# A nanobody against a Burkholderiales dehydrogenase

The target is a dehydrogenase from Burkholderiales, possibly a single domain of it.

Target sequence: MTTAIPRTPQAFNAASASAEEAAVCEPIEQYFRGHANDDVAFMRQAFLPTAHIESMREGVFTSWPRETYGERFKGTPAADEATRRRTIDWIDVHGNAACAKITLVHGATTFTDYFVLLKTAEGWKIANKAFHGQPT

Starting nanobody: QVQLQESGGGLVQPGGSLRLSCIASGRTSSVFLMGWFRQVPGKERTFVSGISLNTGRTYYVNSVKGRFTISRDRAKNTVYLQMNSLKPEDTAVYYCAADSSEDDYIYWGQGTQVTVSS

A model of the two together, with the target as the first chain:
């Protein structure tokens, strides 16, 4: 008996992920490697060249093109990298479009990232990131 | 914590010039981008120009390209915005901003008023 269909994506489980869900994870894992290694090359692999990283911080909109966002990566992993945690919370995939929710526990700040992704000839890529940071 | 102190605003006629300064202090080692936003009353604060503290690359909103130049003095921990050929539509409060990679937090100065009127 089916009385309702959930309106939110199922929590992500890598062991039971569909082939397409696993494929969407690839650019997200590159994004994680970018943070872990503080390495812009992984970010360039993960994001479309046209991607923007956007947020509302204290009522102020910022929109960094991928290139500008990449300026933060200088090859020096954080001193507390071993304690940092990065989780794919859920993925929703339809055809060649997807979205995902990500949690990053980076020391004193926890970030929620929302990705919009597209399937391209070179595989899935992150087309946009919107994020919110809060104290851990 | 990063603290930012702006200076250099004022009243000028159209076509005039101003130079804004922003001195950064505190925990500045994780700041990767410094720059300027501006705000007209009743509207959102919007990006004007930025400079990467890691590479020195500069960024500008289209409406100021060719008129504004951002630069830095690493020894003084200071960023400058040279504003030439000022127009009435450049009238705003200008805020220095510093974006930090450590906490992905953007820090703000107190703002400095720029008024361009005949």
């Amino acid at each position: 008996m089916t009385t309702a269909i959930p309106r939110t994506p199922q929590a992500f489980n890598a062991a039971s992920a569909s082939a397409e869900e696993a494929a969407v994870c690839e650019p997200i894992e590159q994004y994680f490697r970018g943070h872990a290694n503080d390495d812009v090359a992984f970010m360039r692999q993960a994001f479309l060249p046209t991607a923007h990283i956007e947020s509302m911080r204290e009522g102020v909109f910022t929109s960094w093109p991928r290139e500008t966002y990449g300026e933060r990566f200088k090859g020096t992993p954080a001193a507390d990298e071993a304690t940092r945690r990065r989780t794919i919370d859920w993925i929703d995939v339809h055809g060649n479009a997807a979205c995902a929710k990500i949690t990053l526990v980076h020391g004193a700040t926890t970030f929620t990232d929302y990705f919009v992704l597209l399937k391209t000839a070179e595989g899935w890529k992150i087309a946009n990131k919107a994020f919110h940071g809060q104290p851990t | 914590q990063v603290q930012l102190q702006e200076s250099g605003g004022g009243l000028v006629q159209p076509g005039g010039s101003l130079r804004l300064s922003c001195i950064a202090s505190g925990r500045t080692s994780s700041v990767f981008l410094m720059g300027w936003f501006r705000q007209v009353p009743g509207k959102e604060r919007t990006f004007v120009s930025g400079i990467s503290l890691n590479t020195g690359r500069t960024y500008y909103v289209n409406s100021v390209k060719g008129r504004f130049t951002i630069s830095r003095d690493r020894a003084k921990n200071t960023v400058y915005l040279q504003m030439n050929s000022l127009k009435p539509e450049d009238t705003a409060v200008y805020y220095c901003a510093a974006d930090s990679s450590e906490d992905d937090y953007i820090y703000w100065g107190q703002g400095t008023q720029v008024t361009v009127s005949s």

Numbering runs sequentially along each chain and follows no antibody scheme. The site combines a target helix bearing Thr68, Glu71 and Arg72, strands bearing Arg57, Val60, Thr62, Trp64 and Phe111, and the loop residues Glu58 and Lys74. The nanobody's CDR1 and CDR2 loops mainly meet the helix, while CDR3 and the framework cover the strands.

All structures and outcomes here are computed rather than measured, and may be mistaken. Each step makes substitutions in the parent, the best nanobody so far, and is compared with it.

## Step 1: glutamine in place of Asn54, leucine in place of Asp99, phenylalanine in place of Asp103

Asn54 hydrogen-bonds to the backbone of target Glu71 and touches Lys74. Asp99 forms a salt bridge with target Arg57 and a hydrogen bond with Trp64, while Asp103 grazes target Thr109 and Phe111. Computed binding falls sharply, and no reliable pose emerges. Losing the salt bridge is a plausible cause, though it is not tested alone.

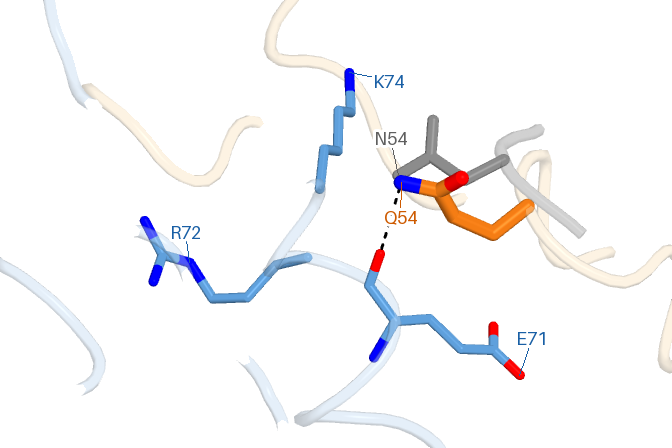
Glutamine in place of Asn54 near target Glu71, Arg72 and Lys74, with the old side chain gray, the new one orange and target residues blue. Only one of the repeated predictions is pictured each time, with dashes for its possible hydrogen bonds; the description keeps to bonds found in a majority of the models.

## Step 2: lysine in place of Leu33, histidine in place of Tyr59, threonine in place of Asp99

Leu33 rests on target Trp64 and Thr68, Tyr59 meets target Thr68 and Glu71, and Asp99 pairs with target Arg57. The combination is predicted to impair binding severely. The nanobody cannot be placed with confidence, perhaps because a charge enters a nonpolar contact as a salt bridge disappears.

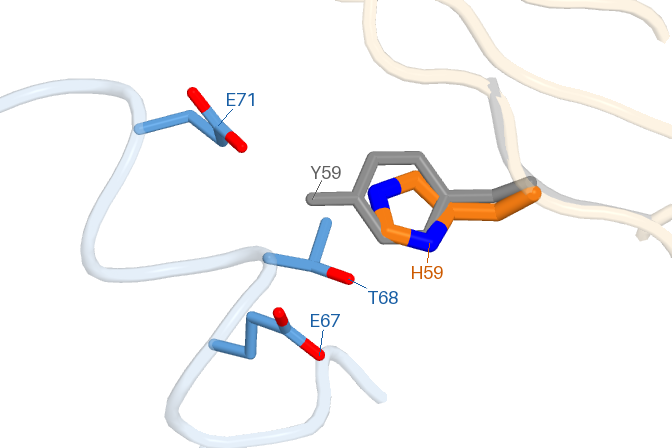
Histidine in place of Tyr59, laid onto the parent's pose, near target Glu67, Thr68 and Glu71.

## Step 3: tyrosine in place of each of Phe32, Asp99 and Asp104

Phe32 lies against target Glu71 and Arg72, and both aspartates engage target Arg57, Asp104 through its backbone. These substitutions are expected to hurt. Tyr32 keeps its neighbours, Tyr99 bonds to target Thr62, and Tyr104 spreads over target Phe111 and Phe131. The added surface may not repay the lost salt bridge and reduced framework packing.

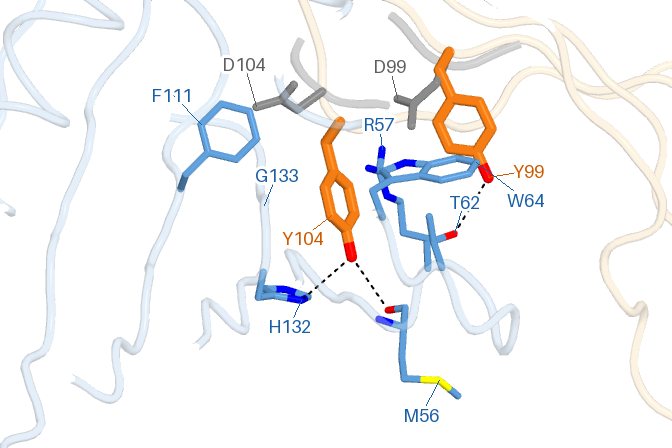
Tyrosines in place of Asp104 and Asp99, with target Arg57, Thr62, Trp64 and Phe111.

## Step 4: tryptophan in place of Asn54

Asn54 bonds to the backbone of target Glu71 and leans on Lys74. Computed binding goes down. Tryptophan retains only the lysine contact, suggesting that the hydrogen bond is worth more here than bulk.

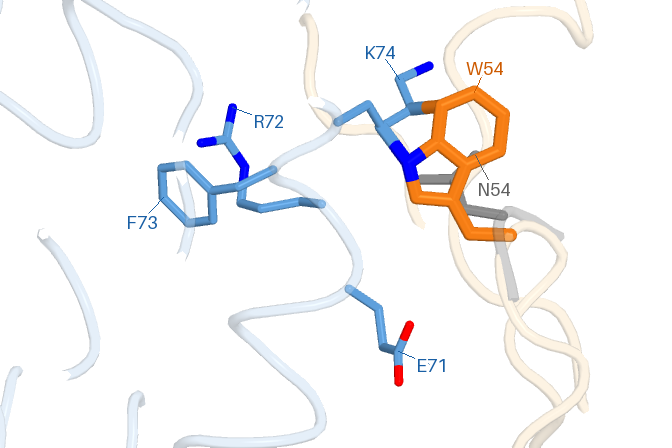
Tryptophan in place of Asn54, beside target Glu71 through Lys74.

## Step 5: tyrosine in place of Ser52, glutamate in place of Asp99, serine in place of Tyr105

The original residues bond to target Glu71, Arg57 and Glu58, respectively. The variant is far inferior by the score and has no dependable pose. Tyrosine may crowd the helix, or the longer acid may misplace its charge.

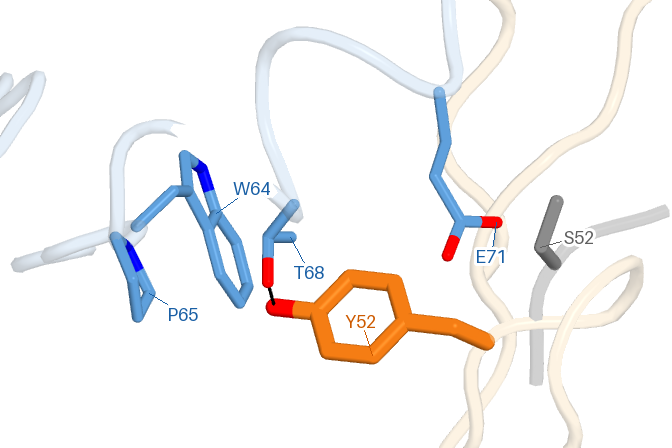
Tyrosine in place of Ser52, with target Trp64, Pro65, Thr68 and Glu71.

## Step 6: tryptophan in place of Phe32, serine in place of Thr55

Phe32 covers target Glu71 and Arg72, and Thr55 both touches and hydrogen-bonds to that glutamate. The pair is predicted to improve binding and is carried forward. Trp32 additionally reaches target Trp64 and Thr68, and Ser55 keeps the hydrogen bond, although nanobody Tyr59 leaves the glutamate. Either broader packing or the removal of a methyl group could explain the gain.

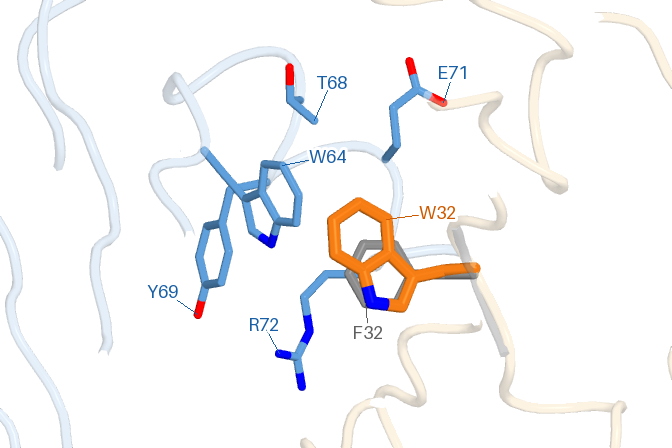
Tryptophan in place of Phe32, with target Trp64, Thr68, Glu71 and Arg72.

## Step 7: tyrosine in place of Leu33, threonine in place of Ser55, leucine in place of Asp103

Leu33 touches target Trp64, Ser55 bonds to target Glu71, and Asp103 skims target Thr109 and Phe111. The set is predicted to destabilize the complex greatly. Tyr33 finds no steady partner, Thr55 packs without bonding, and Leu103 remains peripheral. Nanobody Phe47 also leaves target Trp64, so uncovering that ring may outweigh polar contacts gained elsewhere.

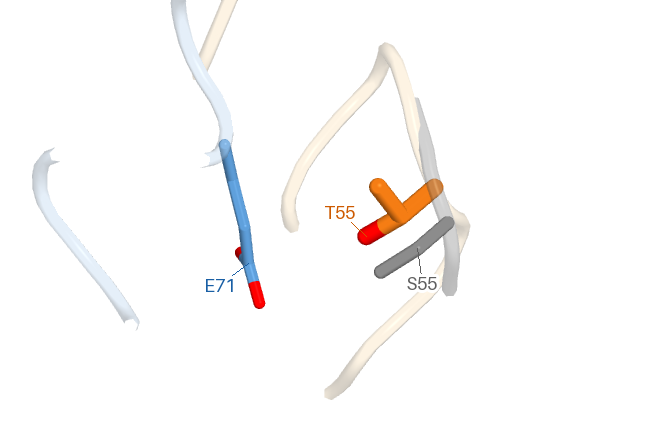
Threonine in place of Ser55, beside target Glu71.

## Step 8: glycine in place of Asp103

Asp103 makes only glancing contact with target Thr109 and Phe111. Computed binding goes up, and glycine stays. Its backbone takes over the bond to target Arg57 from nanobody Asp104, which now bonds to target Thr109. Nanobody Glu102 gains a salt bridge with target Arg84. Glycine's flexibility probably lets CDR3 settle differently.

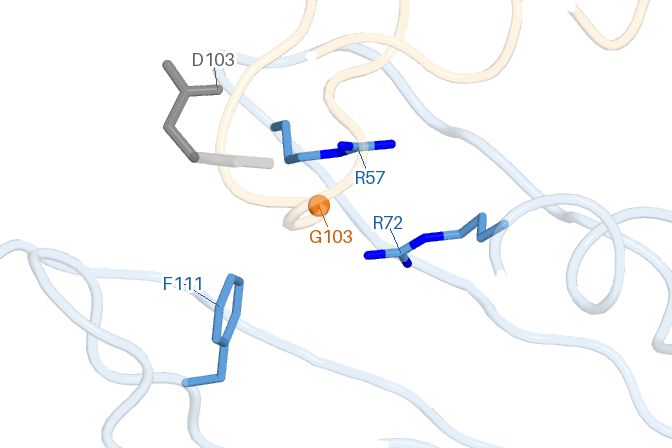
Glycine in place of Asp103, with the parent laid onto the new pose, near target Arg57, Arg72 and Phe111.

## Step 9: phenylalanine in place of Trp32

Trp32 spans target Trp64, Thr68, Glu71 and Arg72. Computed binding is essentially unchanged, and the parent stands. Phenylalanine touches only the last two, so tryptophan's extra reach seems to matter little in this background.

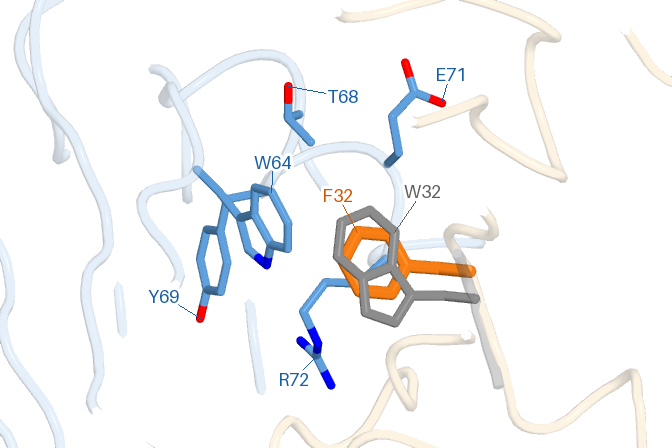
Phenylalanine in place of Trp32, with target Trp64, Thr68, Glu71 and Arg72.

## Step 10: phenylalanine in place of Trp32, glutamate in place of Ser100

Trp32 sits on the target's helix and Trp64, whereas Ser100 has no lasting contact. This pair is expected to hurt badly. Phe32 packs as in step 9, where it is neutral, which points to Glu100. The glutamate has no steady partner either, so contacts do not explain the loss.

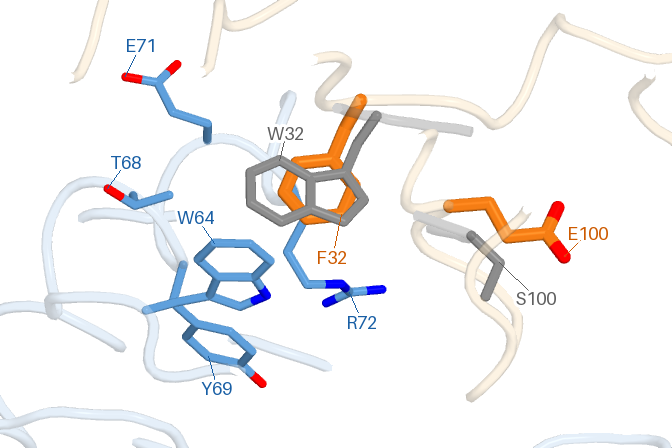
Phenylalanine in place of Trp32 and glutamate in place of Ser100, with target Trp64, Glu71 and Arg72.

## Step 11: serine in place of Asn54, tyrosine in place of Gly103

Asn54 bonds to the backbone of target Glu71, and the Gly103 backbone to target Arg57. Computed binding drops steeply. Ser54 keeps its bond and adds another to the same glutamate, but Tyr103 scarcely meets the target and the contacts gained in step 8 vanish. Lost loop flexibility may be responsible, though serine could contribute.

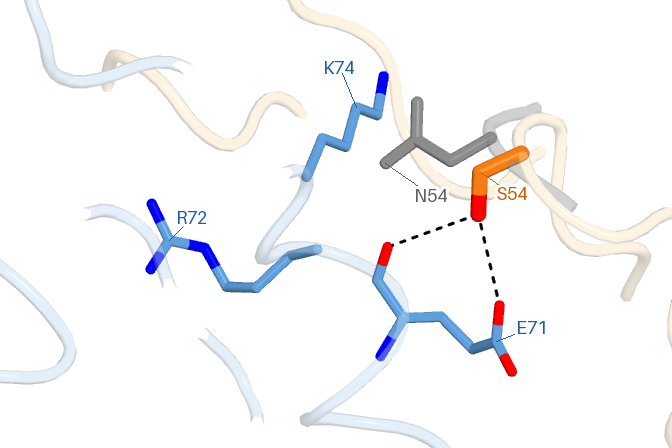
Serine in place of Asn54, near target Glu71, Arg72 and Lys74.

## Step 12: glutamate in place of Trp32 and of Ser101, threonine in place of Tyr59

Trp32 and Tyr59 lie on the target helix, and the Ser101 backbone bonds to target Arg72. The result is far inferior by the score, with no trustworthy pose. Removing two rings while adding negative charge near target Glu71 is a possible reason.

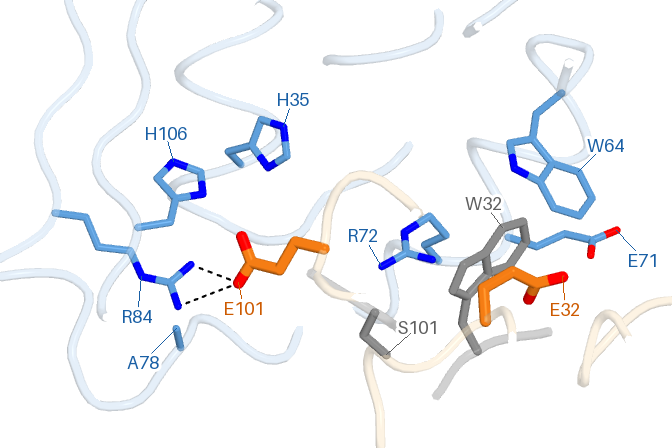
Glutamates in place of Trp32 and Ser101, with target Trp64, Glu71, Arg72 and Arg84.

## Step 13: aspartate in place of Gly56, threonine in place of Ser101, arginine in place of Tyr105

Gly56 has no regular partner, Ser101 bonds to target Arg72, and Tyr105 now only brushes target Arg57 and Glu58. The trio is predicted to stabilize the complex and is kept. Arg105 forms a salt bridge with target Glu58, while Asp56 stays free. Thr101 packs against target Arg72, which also pairs with nanobody Asp104. Better charge matching may outweigh the loss of the bonds gained in step 8, but no substitution can be credited alone.

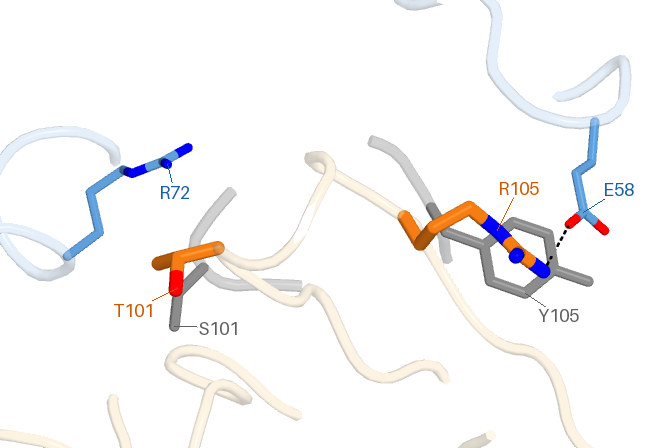
Arginine in place of Tyr105 and threonine in place of Ser101, with target Glu58 and Arg72.

## Step 14: glutamine in place of Asp99, asparagine in place of Asp104, valine in place of Ile106

The aspartates pair with target Arg57 and Arg72, respectively, and Ile106 rests on the former. These substitutions are predicted to impair binding greatly. All three new residues touch target Arg57, but both salt bridges go, as does that of nanobody Arg105. Neutral amides appear to be poor stand-ins for the charges.

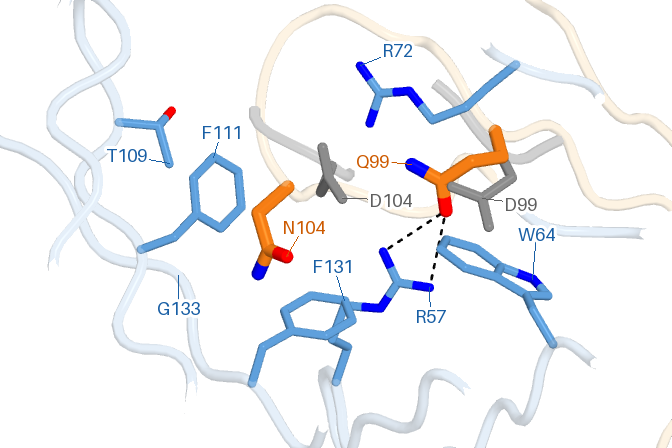
Asparagine in place of Asp104 and glutamine in place of Asp99, with target Arg57, Trp64, Arg72 and Phe111.

## Step 15: tyrosine in place of Trp32, asparagine in place of Ser52

Trp32 bridges the target's Trp64 and helix, and Ser52 bonds to target Glu71. Computed binding declines. Tyr32 bonds to target Trp64 but covers less helix, and Asn52 touches the glutamate without bonding. Either loss could matter.

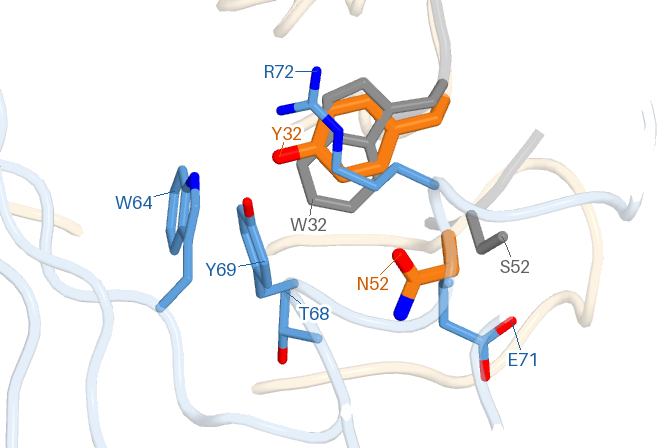
Tyrosine in place of Trp32 and asparagine in place of Ser52, with target Trp64, Glu71 and Arg72.

## Step 16: valine in place of Leu33, serine in place of Asn54

Leu33 contacts target Trp64, and Asn54 the backbone of target Glu71. The pair is expected to hurt considerably. Val33 still reaches the ring, but Ser54 makes no hydrogen bond and nanobody Arg105 loses its salt bridge. The shorter side chains may seat the nanobody less well.

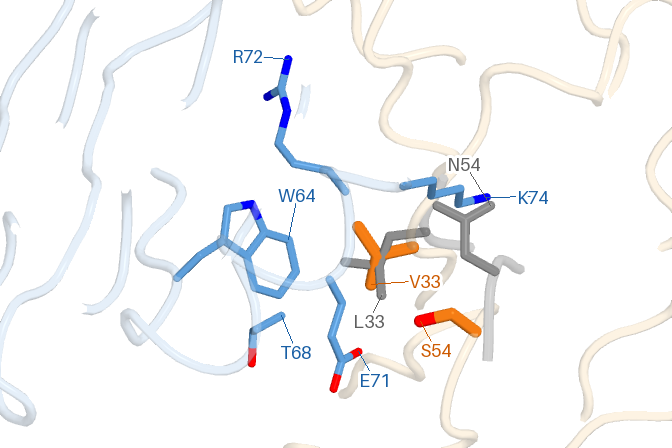
Serine in place of Asn54 and valine in place of Leu33, with target Trp64, Thr68 and Glu71.

## Step 17: phenylalanine in place of Leu33, arginine in place of Asn54

The original partners are again target Trp64 and Glu71. This variant is predicted to destabilize the complex strongly. Phe33 adds contact with target Thr68, Arg54 lacks the backbone bond, and nanobody Phe47 and Asp99 lose their hold on target Trp64. The larger ring may displace its neighbours.

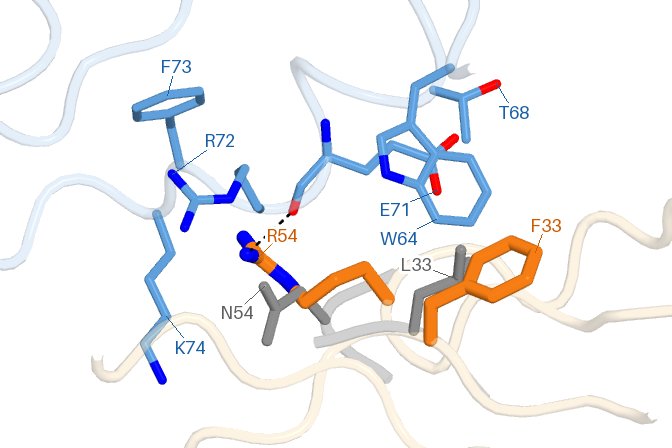
Arginine in place of Asn54 and phenylalanine in place of Leu33, with target Trp64, Thr68 and Glu71.

## Step 18: arginine in place of Tyr59

Tyr59 rests against target Thr68. Arginine is inferior by the score. It adds a bond to the backbone of target Ser63 and contact with Pro65, but nanobody Phe47 and Asp99 release target Trp64, and nanobody Asp104 loses its salt bridge. Those losses probably exceed the gains.

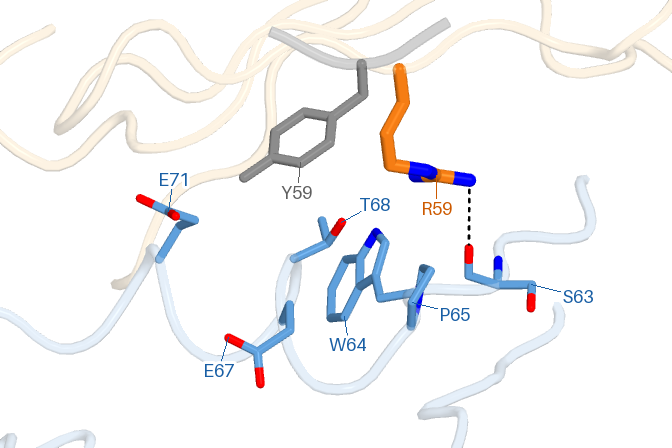
Arginine in place of Tyr59, with target Ser63, Trp64, Pro65 and Thr68.

## The resulting design and the target's preferences

The best design comes from step 13 and carries Trp32, Ser55, Asp56, Thr101, Gly103 and Arg105. It is far superior to the start by the score, and its interface is confidently predicted.

Final sequence: QVQLQESGGGLVQPGGSLRLSCIASGRTSSVWLMGWFRQVPGKERTFVSGISLNSDRTYYVNSVKGRFTISRDRAKNTVYLQMNSLKPEDTAVYYCAADSTEGDRIYWGQGTQVTVSS

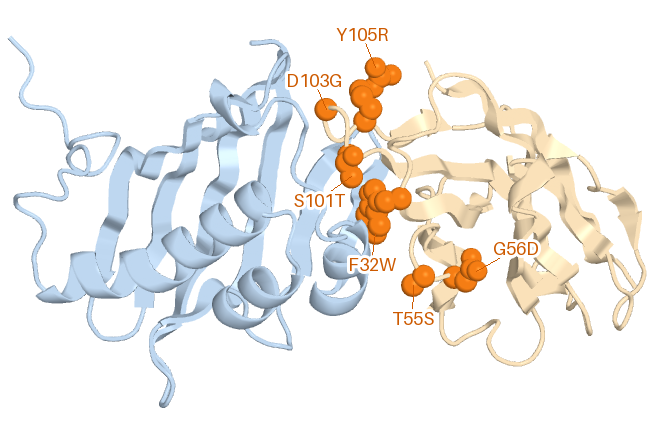
The final complex, with the target pale blue, the nanobody pale orange and side chains that differ from the start as orange spheres.

The predictions favor a CDR3 whose charges complement the target's: Asp99, Asp104 and Arg105 face target Arg57, Arg72 and Glu58, respectively, with a flexible glycine at 103. In CDR2 they favor the small polar Ser52, Asn54 and Ser55 around target Glu71.

The preferred packing uses tryptophan or phenylalanine at nanobody position 32, leucine at 33 and tyrosine at 59. Framework Phe37, Arg45, Phe47 and Trp108, none of which is varied, cover target Val60, Thr62 and Trp64.

The predictions disfavor tryptophan at 54, arginine at 59 and glutamate at 100. Every variant replacing Leu33, Ser52 or Asp99 also fares worse, though always with other substitutions present. Extra contacts appear not to be worth having when they uncover target Trp64 or break the salt bridge to target Arg57.